# Reading a nanobody interface, mutation by mutation

Our target is a nucleotidyltransferase family protein from Clostridium, and the sequence we use may be just one domain of it. The binding site centres on a short strand, flanked by helices and loops, where hydrophobic side chains lie among lysines and glutamates.

Here is the target: MKTGAVVVAAGMSSRMNDFKPMMKNGSITIINRVITTLKQAGVDIVVVITGFQSKMLEKHLSKENIICLYNENYETTEMLDSAKIGLQYLMNKCDKILFTPADIPLFSVHTVKNF

And here is our starting binder, a nanobody: QVQLQESGGGLVQAGGSLRLSCAASGGDVRYLTMAWFRQAPGKAREFAAGINTPDGNTDYEDSVKGRFTISRDNAKNTMYLQMNSLKPEDTAVYYCAAGHRIPANGFNKPEDYDYWGKGTQVTVSS

Modelled complex:
Amino acid sequence: MKTGAVVVAAGMSSRMNDFKPMMKNGSITIINRVITTLKQAGVDIVVVITGFQSKMLEKHLSKENIICLYNENYETTEMLDSAKIGLQYLMNKCDKILFTPADIPLFSVHTVKNF
Amino acid sequence: QVQLQESGGGLVQAGGSLRLSCAASGGDVRYLTMAWFRQAPGKAREFAAGINTPDGNTDYEDSVKGRFTISRDNAKNTMYLQMNSLKPEDTAVYYCAAGHRIPANGFNKPEDYDYWGKGTQVTVSS
Repeated sequence: MKTGAVVVAAGMSSRMNDFKPMMKNGSITIINRVITTLKQAGVDIVVVITGFQSKMLEKHLSKENIICLYNENYETTEMLDSAKIGLQYLMNKCDKILFTPADIPLFSVHTVKNF
Repeated sequence: QVQLQESGGGLVQAGGSLRLSCAASGGDVRYLTMAWFRQAPGKAREFAAGINTPDGNTDYEDSVKGRFTISRDNAKNTMYLQMNSLKPEDTAVYYCAAGHRIPANGFNKPEDYDYWGKGTQVTVSS
């Protein structure tokens, strides 16, 4: 059984200087913590959906051994539309697919495993 | 910083074959979308072939489909373009490109690629 996760990071922040997935929580960014938690819980494939400031985020994640998918329509689409991009990519590669926004800090490894 | 170095270009007779190589450093080809673009004299740079990570999904420009094969050797951190049945119209400088995203709408958009090689010349004589 393979488990995939779609991490949605395509939305614009409420302010131009604040991009929540890139905000630090201690020594690492919020999105790094989300990815780490998913990997520690045994998720096999992590896909990040980018949009706003996509090039910056994609470079930030370049060492994480994850997959980035760009939603070029991020300014005119909703979070569900970004999730569909990730689902379409993973649906024939995984038996279980988890979905999470990139800007919700920490859920426990235990919570992910019980999904 | 990802750096790309092409090799394998040269002069070949029509109907012949060449294999281009693109060695990557500073990044892992398993997590890069990669492509070959080409530019004939006096023309705009155009897409030839692309390969996604990690599935290895590929796409080709129609004029090379069936003749060119893009591939990747993860152990050598290198992408290849096998070019068979070469024609004089394949004469161009071939550029290796790499990016951190899987393109949403095909591989043919230069803006999806963050890193570019210097190019290697392929000349196909009649």

Every structure and every effect on binding here comes from a computer prediction, and none has been measured. Residues are numbered sequentially along each chain, with no antibody scheme.

The target's strand runs from Ile67 to Tyr70, and the nanobody meets the site with its loops CDR1, CDR2 and CDR3. A script chooses the mutations, and we compare each design with its parent, the best design so far.

## 1. Pro54→Ile and Gly99→Glu

We begin with Pro54→Ile in CDR2 and Gly99→Glu in CDR3, and the modelled interface deteriorates sharply. In the parent, Pro54 rests against the target's Ile67, while Gly99 has no consistent contact. The mutant cannot be placed reliably, so we have no new contacts to read. Proline restricts a backbone and glycine permits unusual bends, so either mutation might disturb a loop's shape. We keep the parent.

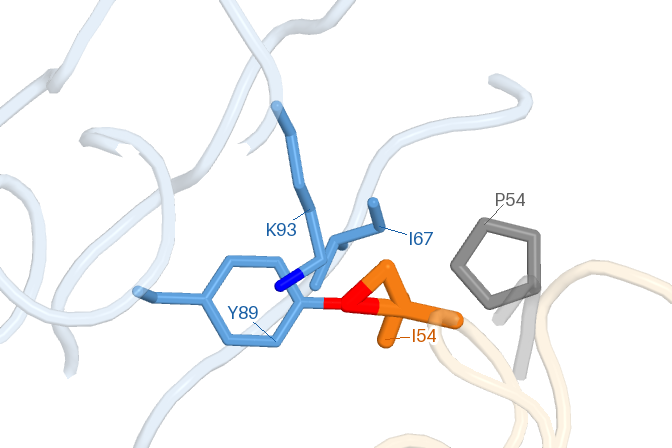
Pro54→Ile, with the old side chain in gray, the new one in orange, and target residues Ile67, Tyr89 and Lys93 in blue. These views use one predicted model apiece and draw its polar contacts as dashes; some don't hold up in repeat predictions, and the text doesn't count them.

## 2. Ala104→Asp

With Ala104→Asp in CDR3, predicted binding is reduced. The alanine only grazes the target's Tyr70, and the aspartate's position is uncertain. But notice the target's Glu72 nearby: another negative charge may be unwelcome beside it. Alanine stays.

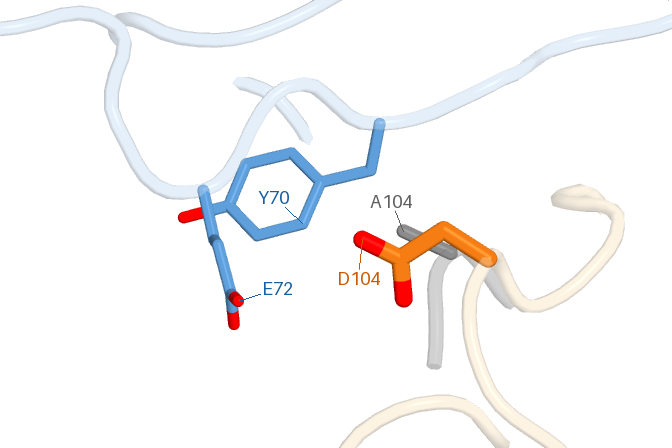
Ala104→Asp beside the target's Tyr70 and Glu72.

## 3. Tyr31→Asp and Asn105→Tyr

Now we combine Tyr31→Asp in CDR1 with Asn105→Tyr in CDR3, and predicted binding is greatly reduced. The parent's Tyr31 lies against the target's Asn65 and Ile66, and its Asn105 hydrogen-bonds to the target's Glu72. No dependable binding arrangement emerges for the mutant. Losing one ring could cost packing, and adding the other could crowd a polar contact, but we cannot separate the two. Neither is kept.

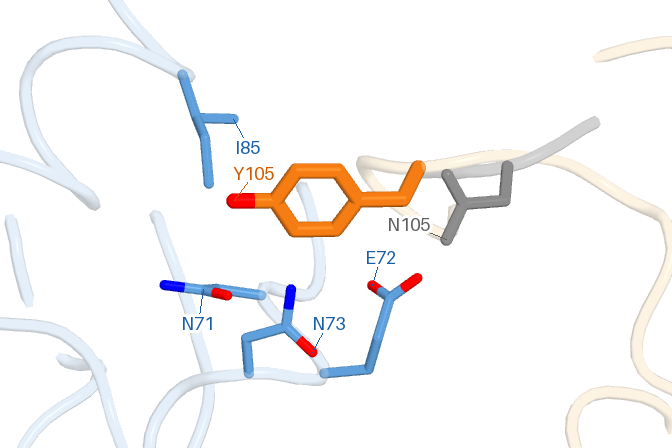
Asn105→Tyr with target residues Asn71, Glu72, Asn73 and Ile85.

## 4. Asp55→Gly and Ile102→Ser

Take Asp55→Gly in CDR2 together with Ile102→Ser in CDR3: the modelled interface deteriorates badly. Asp55 sits against the target's Tyr89 and Lys93, forming a salt bridge with the lysine. Ile102 nestles among the target's Ile67, Leu69 and Tyr89, while its backbone hydrogen-bonds to that of Cys68.

The mutant has no trustworthy placement. A small, polar serine seems poorly suited to that hydrophobic patch, although the glycine may contribute too. The parent stands.

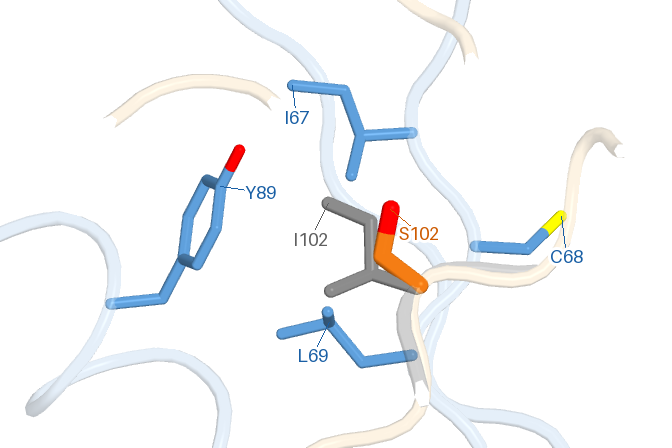
Ile102→Ser with the target's Ile67, Cys68, Leu69 and Tyr89.

## 5. Tyr115→Phe

Tyr115→Phe, in CDR3, reduces predicted binding. The tyrosine merely brushes the target's Lys59, yet without its hydroxyl the complex becomes uncertain. So faint a contact does not explain the loss. We retain tyrosine.

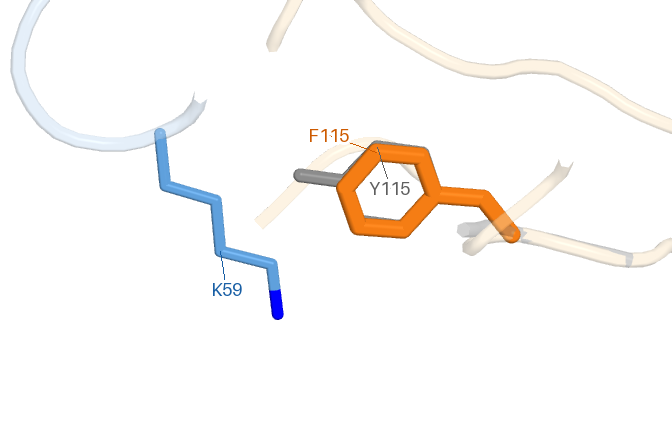
Tyr115→Phe, laid onto the parent's pose, near the target's Lys59.

## 6. Asp55→Phe and Asn105→Lys

Here we have Asp55→Phe in CDR2 and Asn105→Lys in CDR3, and predicted binding is essentially unchanged. Phe55 still lies against the target's Tyr89 and Lys93 but cannot form the salt bridge. Lys105 leans on the target's Glu72 and makes a salt bridge where asparagine made a hydrogen bond. The binder's Thr53 also gains a backbone hydrogen bond to the target's Tyr89.

Gains and losses may cancel, or each mutation may simply be tolerated. With no clear advantage, the pair is left behind.

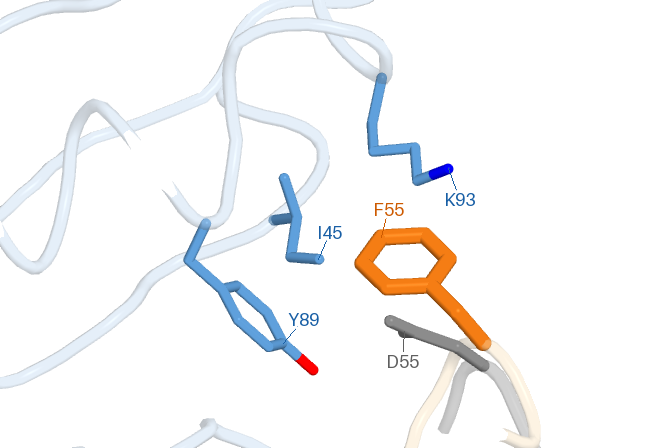
Asp55→Phe with target residues Ile45, Tyr89 and Lys93.

## 7. Tyr31→Glu and Ile102→Leu

Pairing Tyr31→Glu in CDR1 with Ile102→Leu in CDR3 brings a large drop in predicted binding. Glutamate replaces the ring that met the target's Asn65 and Ile66. Leucine remains hydrophobic but branches farther from the backbone than isoleucine, so it might fit the target's Ile67, Leu69 and Tyr89 less well. With two mutations and no reliable structure, that remains a guess. We discard both.

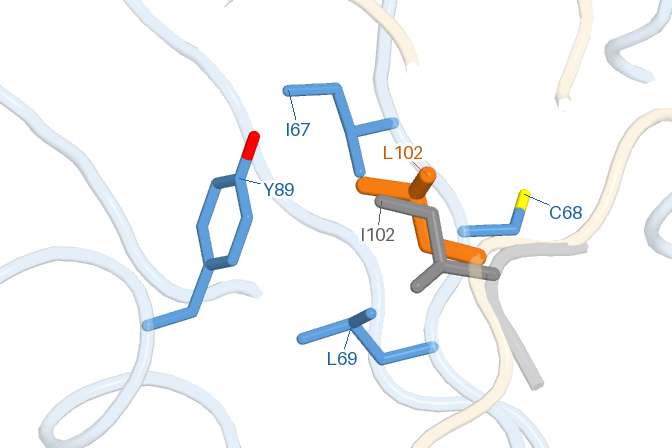
Ile102→Leu alongside the target's Ile67, Cys68, Leu69 and Tyr89.

## 8. Arg101→Ser

With Arg101→Ser alone, in CDR3, the modelled interface deteriorates severely. Consider what the arginine does on the target: it hydrogen-bonds to Ser54, lies along Glu58 and Tyr70, and forms a salt bridge with Glu58. It also sits near the like charge of Lys55.

Serine would remove that repulsion, but it lacks both the reach and the charge, and the mutant finds no convincing placement. We can infer that arginine's contacts outweigh its awkward neighbour, and it stays.

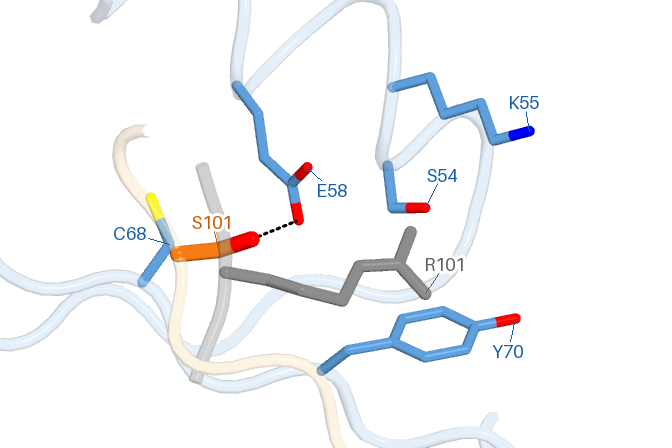
Arg101→Ser with the target's Ser54, Lys55, Glu58, Cys68 and Tyr70.

## 9. Asp55→Ser and Arg101→Ser

When Asp55→Ser in CDR2 accompanies Arg101→Ser, predicted binding is again greatly reduced. This removes the charges that paired with the target's Lys93 and Glu58, and the resulting complex is too uncertain to interpret. The arginine mutation already produces a large loss alone, so we learn little about Ser55. The parent remains.

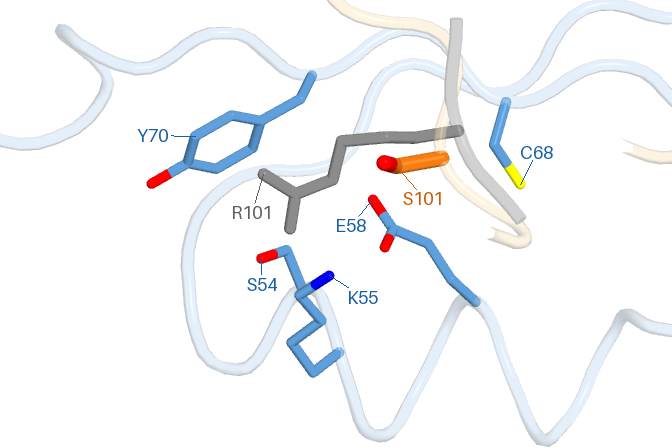
Arg101→Ser, laid onto the parent's pose, with target residues Ser54, Lys55, Glu58, Cys68 and Tyr70.

## 10. Arg101→Lys and Ile102→Leu

Next come two CDR3 neighbours, Arg101→Lys and Ile102→Leu, and the modelled interface deteriorates markedly. We still have a positive charge to offer the target's Glu58, and a hydrophobic side chain for its strand, yet no reliable complex results. Perhaps the site needs arginine's broad, hydrogen-bonding guanidinium group, isoleucine's shape, or both. Both original residues stay.

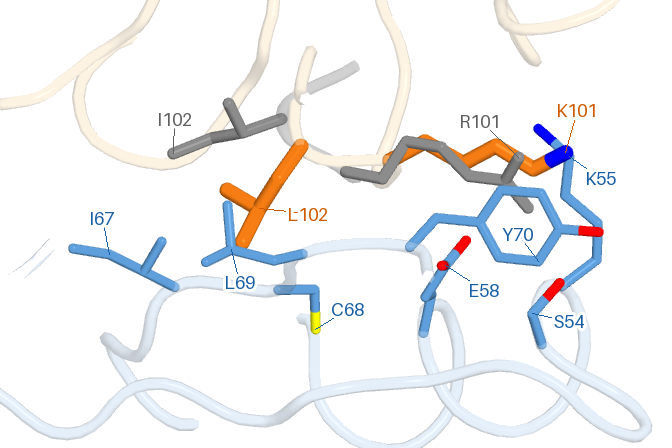
Arg101→Lys and Ile102→Leu, laid onto the parent's pose, with target residues including Ser54, Glu58, Ile67, Leu69 and Tyr70.

## 11. Asp114→Glu

After Asp114→Glu in CDR3, predicted binding is reduced. The aspartate forms a salt bridge with the target's Lys55 and rests against Lys59, both on a helix. Glutamate keeps the charge but adds a methylene group. Its contacts are unresolved, though the result suggests that spacing matters here. We stay with aspartate.

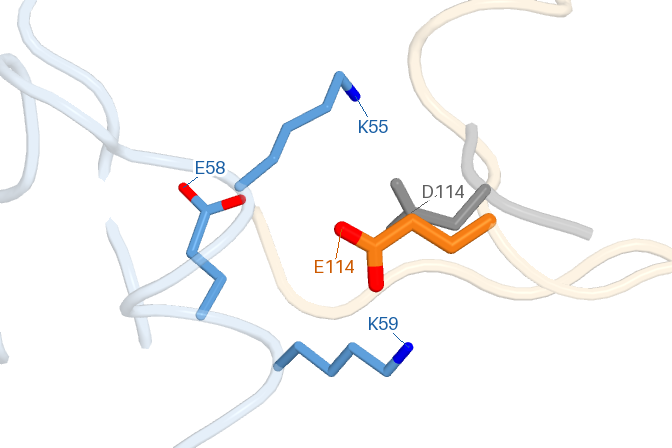
Asp114→Glu beside the target's Lys55, Glu58 and Lys59.

## 12. Asp28→Thr

We turn to Asp28→Thr in CDR1, and the modelled interface improves greatly. The aspartate has no persistent contact, and threonine only skims the target's Lys63.

The larger changes lie farther along the loop. The binder's Arg30 gains a backbone-to-backbone hydrogen bond with the target's Ser62, plus a hydrogen bond to the backbone of Glu64. The binder's Leu32 settles onto the target's Ile67, while its Tyr31 leaves the target's Asn65. The benefit therefore seems indirect, perhaps because threonine lets CDR1 sit differently. This design becomes the parent.

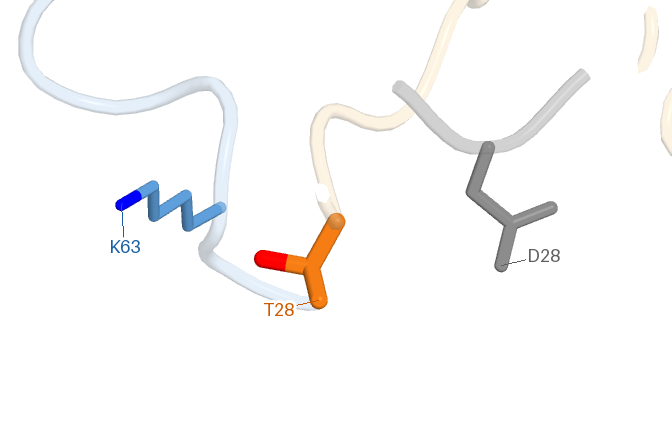
Asp28→Thr near the target's Lys63, with the old binder laid onto the new pose.

## 13. Arg101→Tyr and Asn105→Asp

On this parent, Arg101→Tyr and Asn105→Asp, both in CDR3, reduce predicted binding steeply. Arg101 lies against the target's Lys55, Glu58 and Tyr70 and hydrogen-bonds to Ser54. Tyrosine offers bulk but cannot replace its salt bridge to Glu58. Meanwhile, Asp105 puts a negative charge where asparagine hydrogen-bonded to the target's Glu72. Either could hurt, and the mutant's placement is too doubtful to tell us more. Neither goes forward.

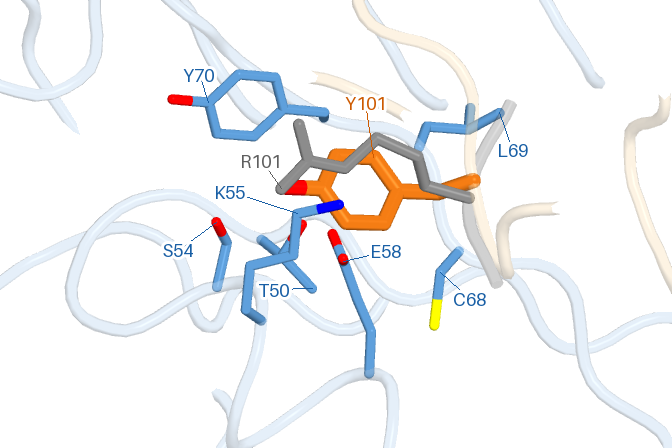
Arg101→Tyr, laid onto the parent's pose, with target residues including Ser54, Lys55, Glu58 and Tyr70.

## 14. Tyr113→Pro

Make Tyr113→Pro in CDR3, and the modelled interface deteriorates drastically. The tyrosine has only a glancing contact with the target's Lys55, which hardly accounts for this, and the mutant cannot be positioned with confidence. Proline constrains the backbone and removes its amide hydrogen, so it may distort the stretch carrying the binder's Glu111 and Asp114. We keep tyrosine.

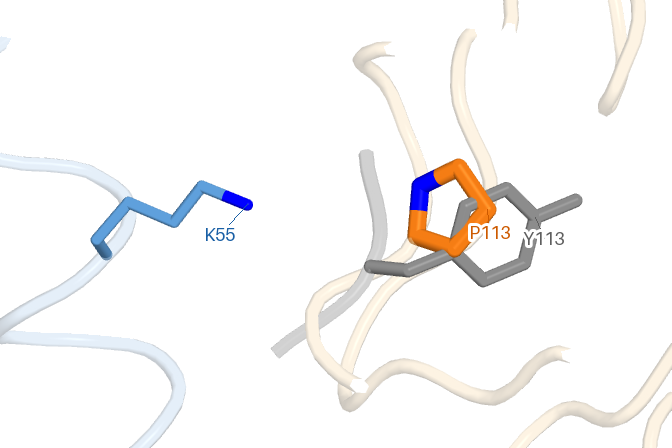
Tyr113→Pro beside the target's Lys55.

## 15. Thr28→Lys and Asp55→Asn

With Thr28→Lys in CDR1 and Asp55→Asn in CDR2, predicted binding falls far below the parent's. Thr28 lightly touches the target's Lys63, and in this parent Asp55 rests against the target's Tyr89 and hydrogen-bonds to it. We have no credible structure for the mutant. Lysine might repel Lys63 or undo the CDR1 arrangement, but we cannot rule out the asparagine. Both are dropped.

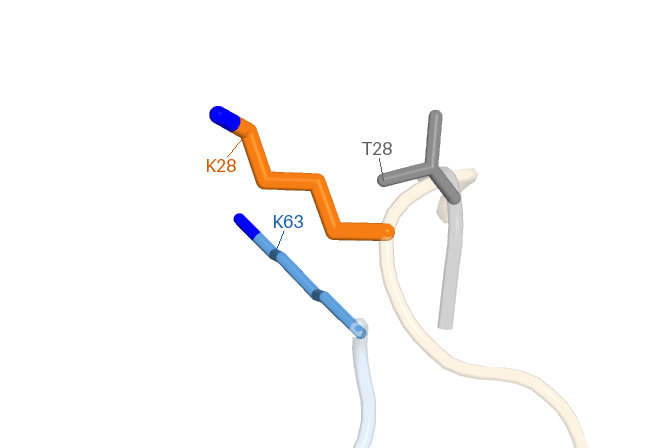
Thr28→Lys, laid onto the parent's pose, near the target's Lys63.

## 16. Tyr31→Phe and Ala104→Thr

Now take Tyr31→Phe in CDR1 with Ala104→Thr in CDR3: predicted binding is improved. Neither the parent's Tyr31 nor the new Phe31 holds a consistent contact. Ala104 lies against the target's Glu72 in this parent, whereas Thr104 meets the target's Leu69 and hydrogen-bonds to the backbone of Tyr70. The binder's Arg101 also gains contact with the target's Cys68.

Threonine's methyl and hydroxyl plausibly suit a strand offering both hydrophobic side chains and available backbone groups, although no design isolates either mutation. Both are carried forward.

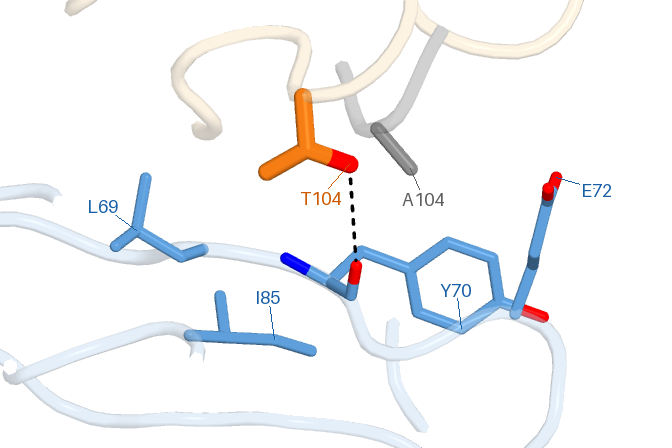
Ala104→Thr with the target's Leu69, Tyr70, Glu72 and Ile85.

## What this target wants from a binder

Our best design is number 16, which carries Asp28→Thr, Tyr31→Phe and Ala104→Thr. Its interface is modelled with confidence, and its predicted binding is greatly improved over the start.

Here is its sequence: QVQLQESGGGLVQAGGSLRLSCAASGGTVRFLTMAWFRQAPGKAREFAAGINTPDGNTDYEDSVKGRFTISRDNAKNTMYLQMNSLKPEDTAVYYCAAGHRIPTNGFNKPEDYDYWGKGTQVTVSS

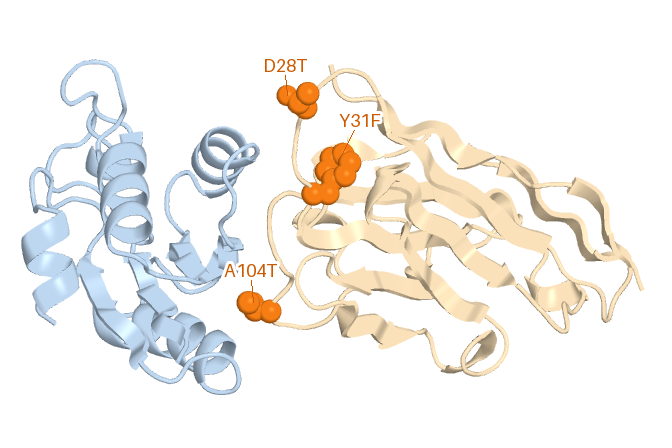
The final complex, with the target in pale blue, the binder in pale orange, and side chains that differ from the start as orange spheres.

The predictions favor an interface built around CDR3. They favor arginine at binder position 101, reaching the target's Ser54, Glu58 and Tyr70, and isoleucine at 102, covering the target's Ile67, Leu69 and Tyr89 while pairing with the backbone of Cys68. The evidence for arginine is firmer, since isoleucine is never mutated alone.

Around that core, the binder's His100 lies along the target's helix, and a short acidic side chain at 114 pairs with the target's Lys55. The binder's Asn105 and Lys109 supply a hydrogen-bond donor and a positive charge for the target's Glu72. Threonine at 104 appears to suit the strand, at least alongside Phe31. In CDR1, the predictions strongly favor threonine at 28, with Arg30 gripping the target's backbone and Leu32 lying on its strand. Position 55 looks more negotiable, since the best design has no salt bridge there.

The predictions argue against acidic residues near the target's Glu72, against replacing Arg101 or Ile102, and against proline at 113. They also counsel care with conservative mutations in CDR3, where even an extra methylene at 114 or a missing hydroxyl at 115 reduces predicted binding.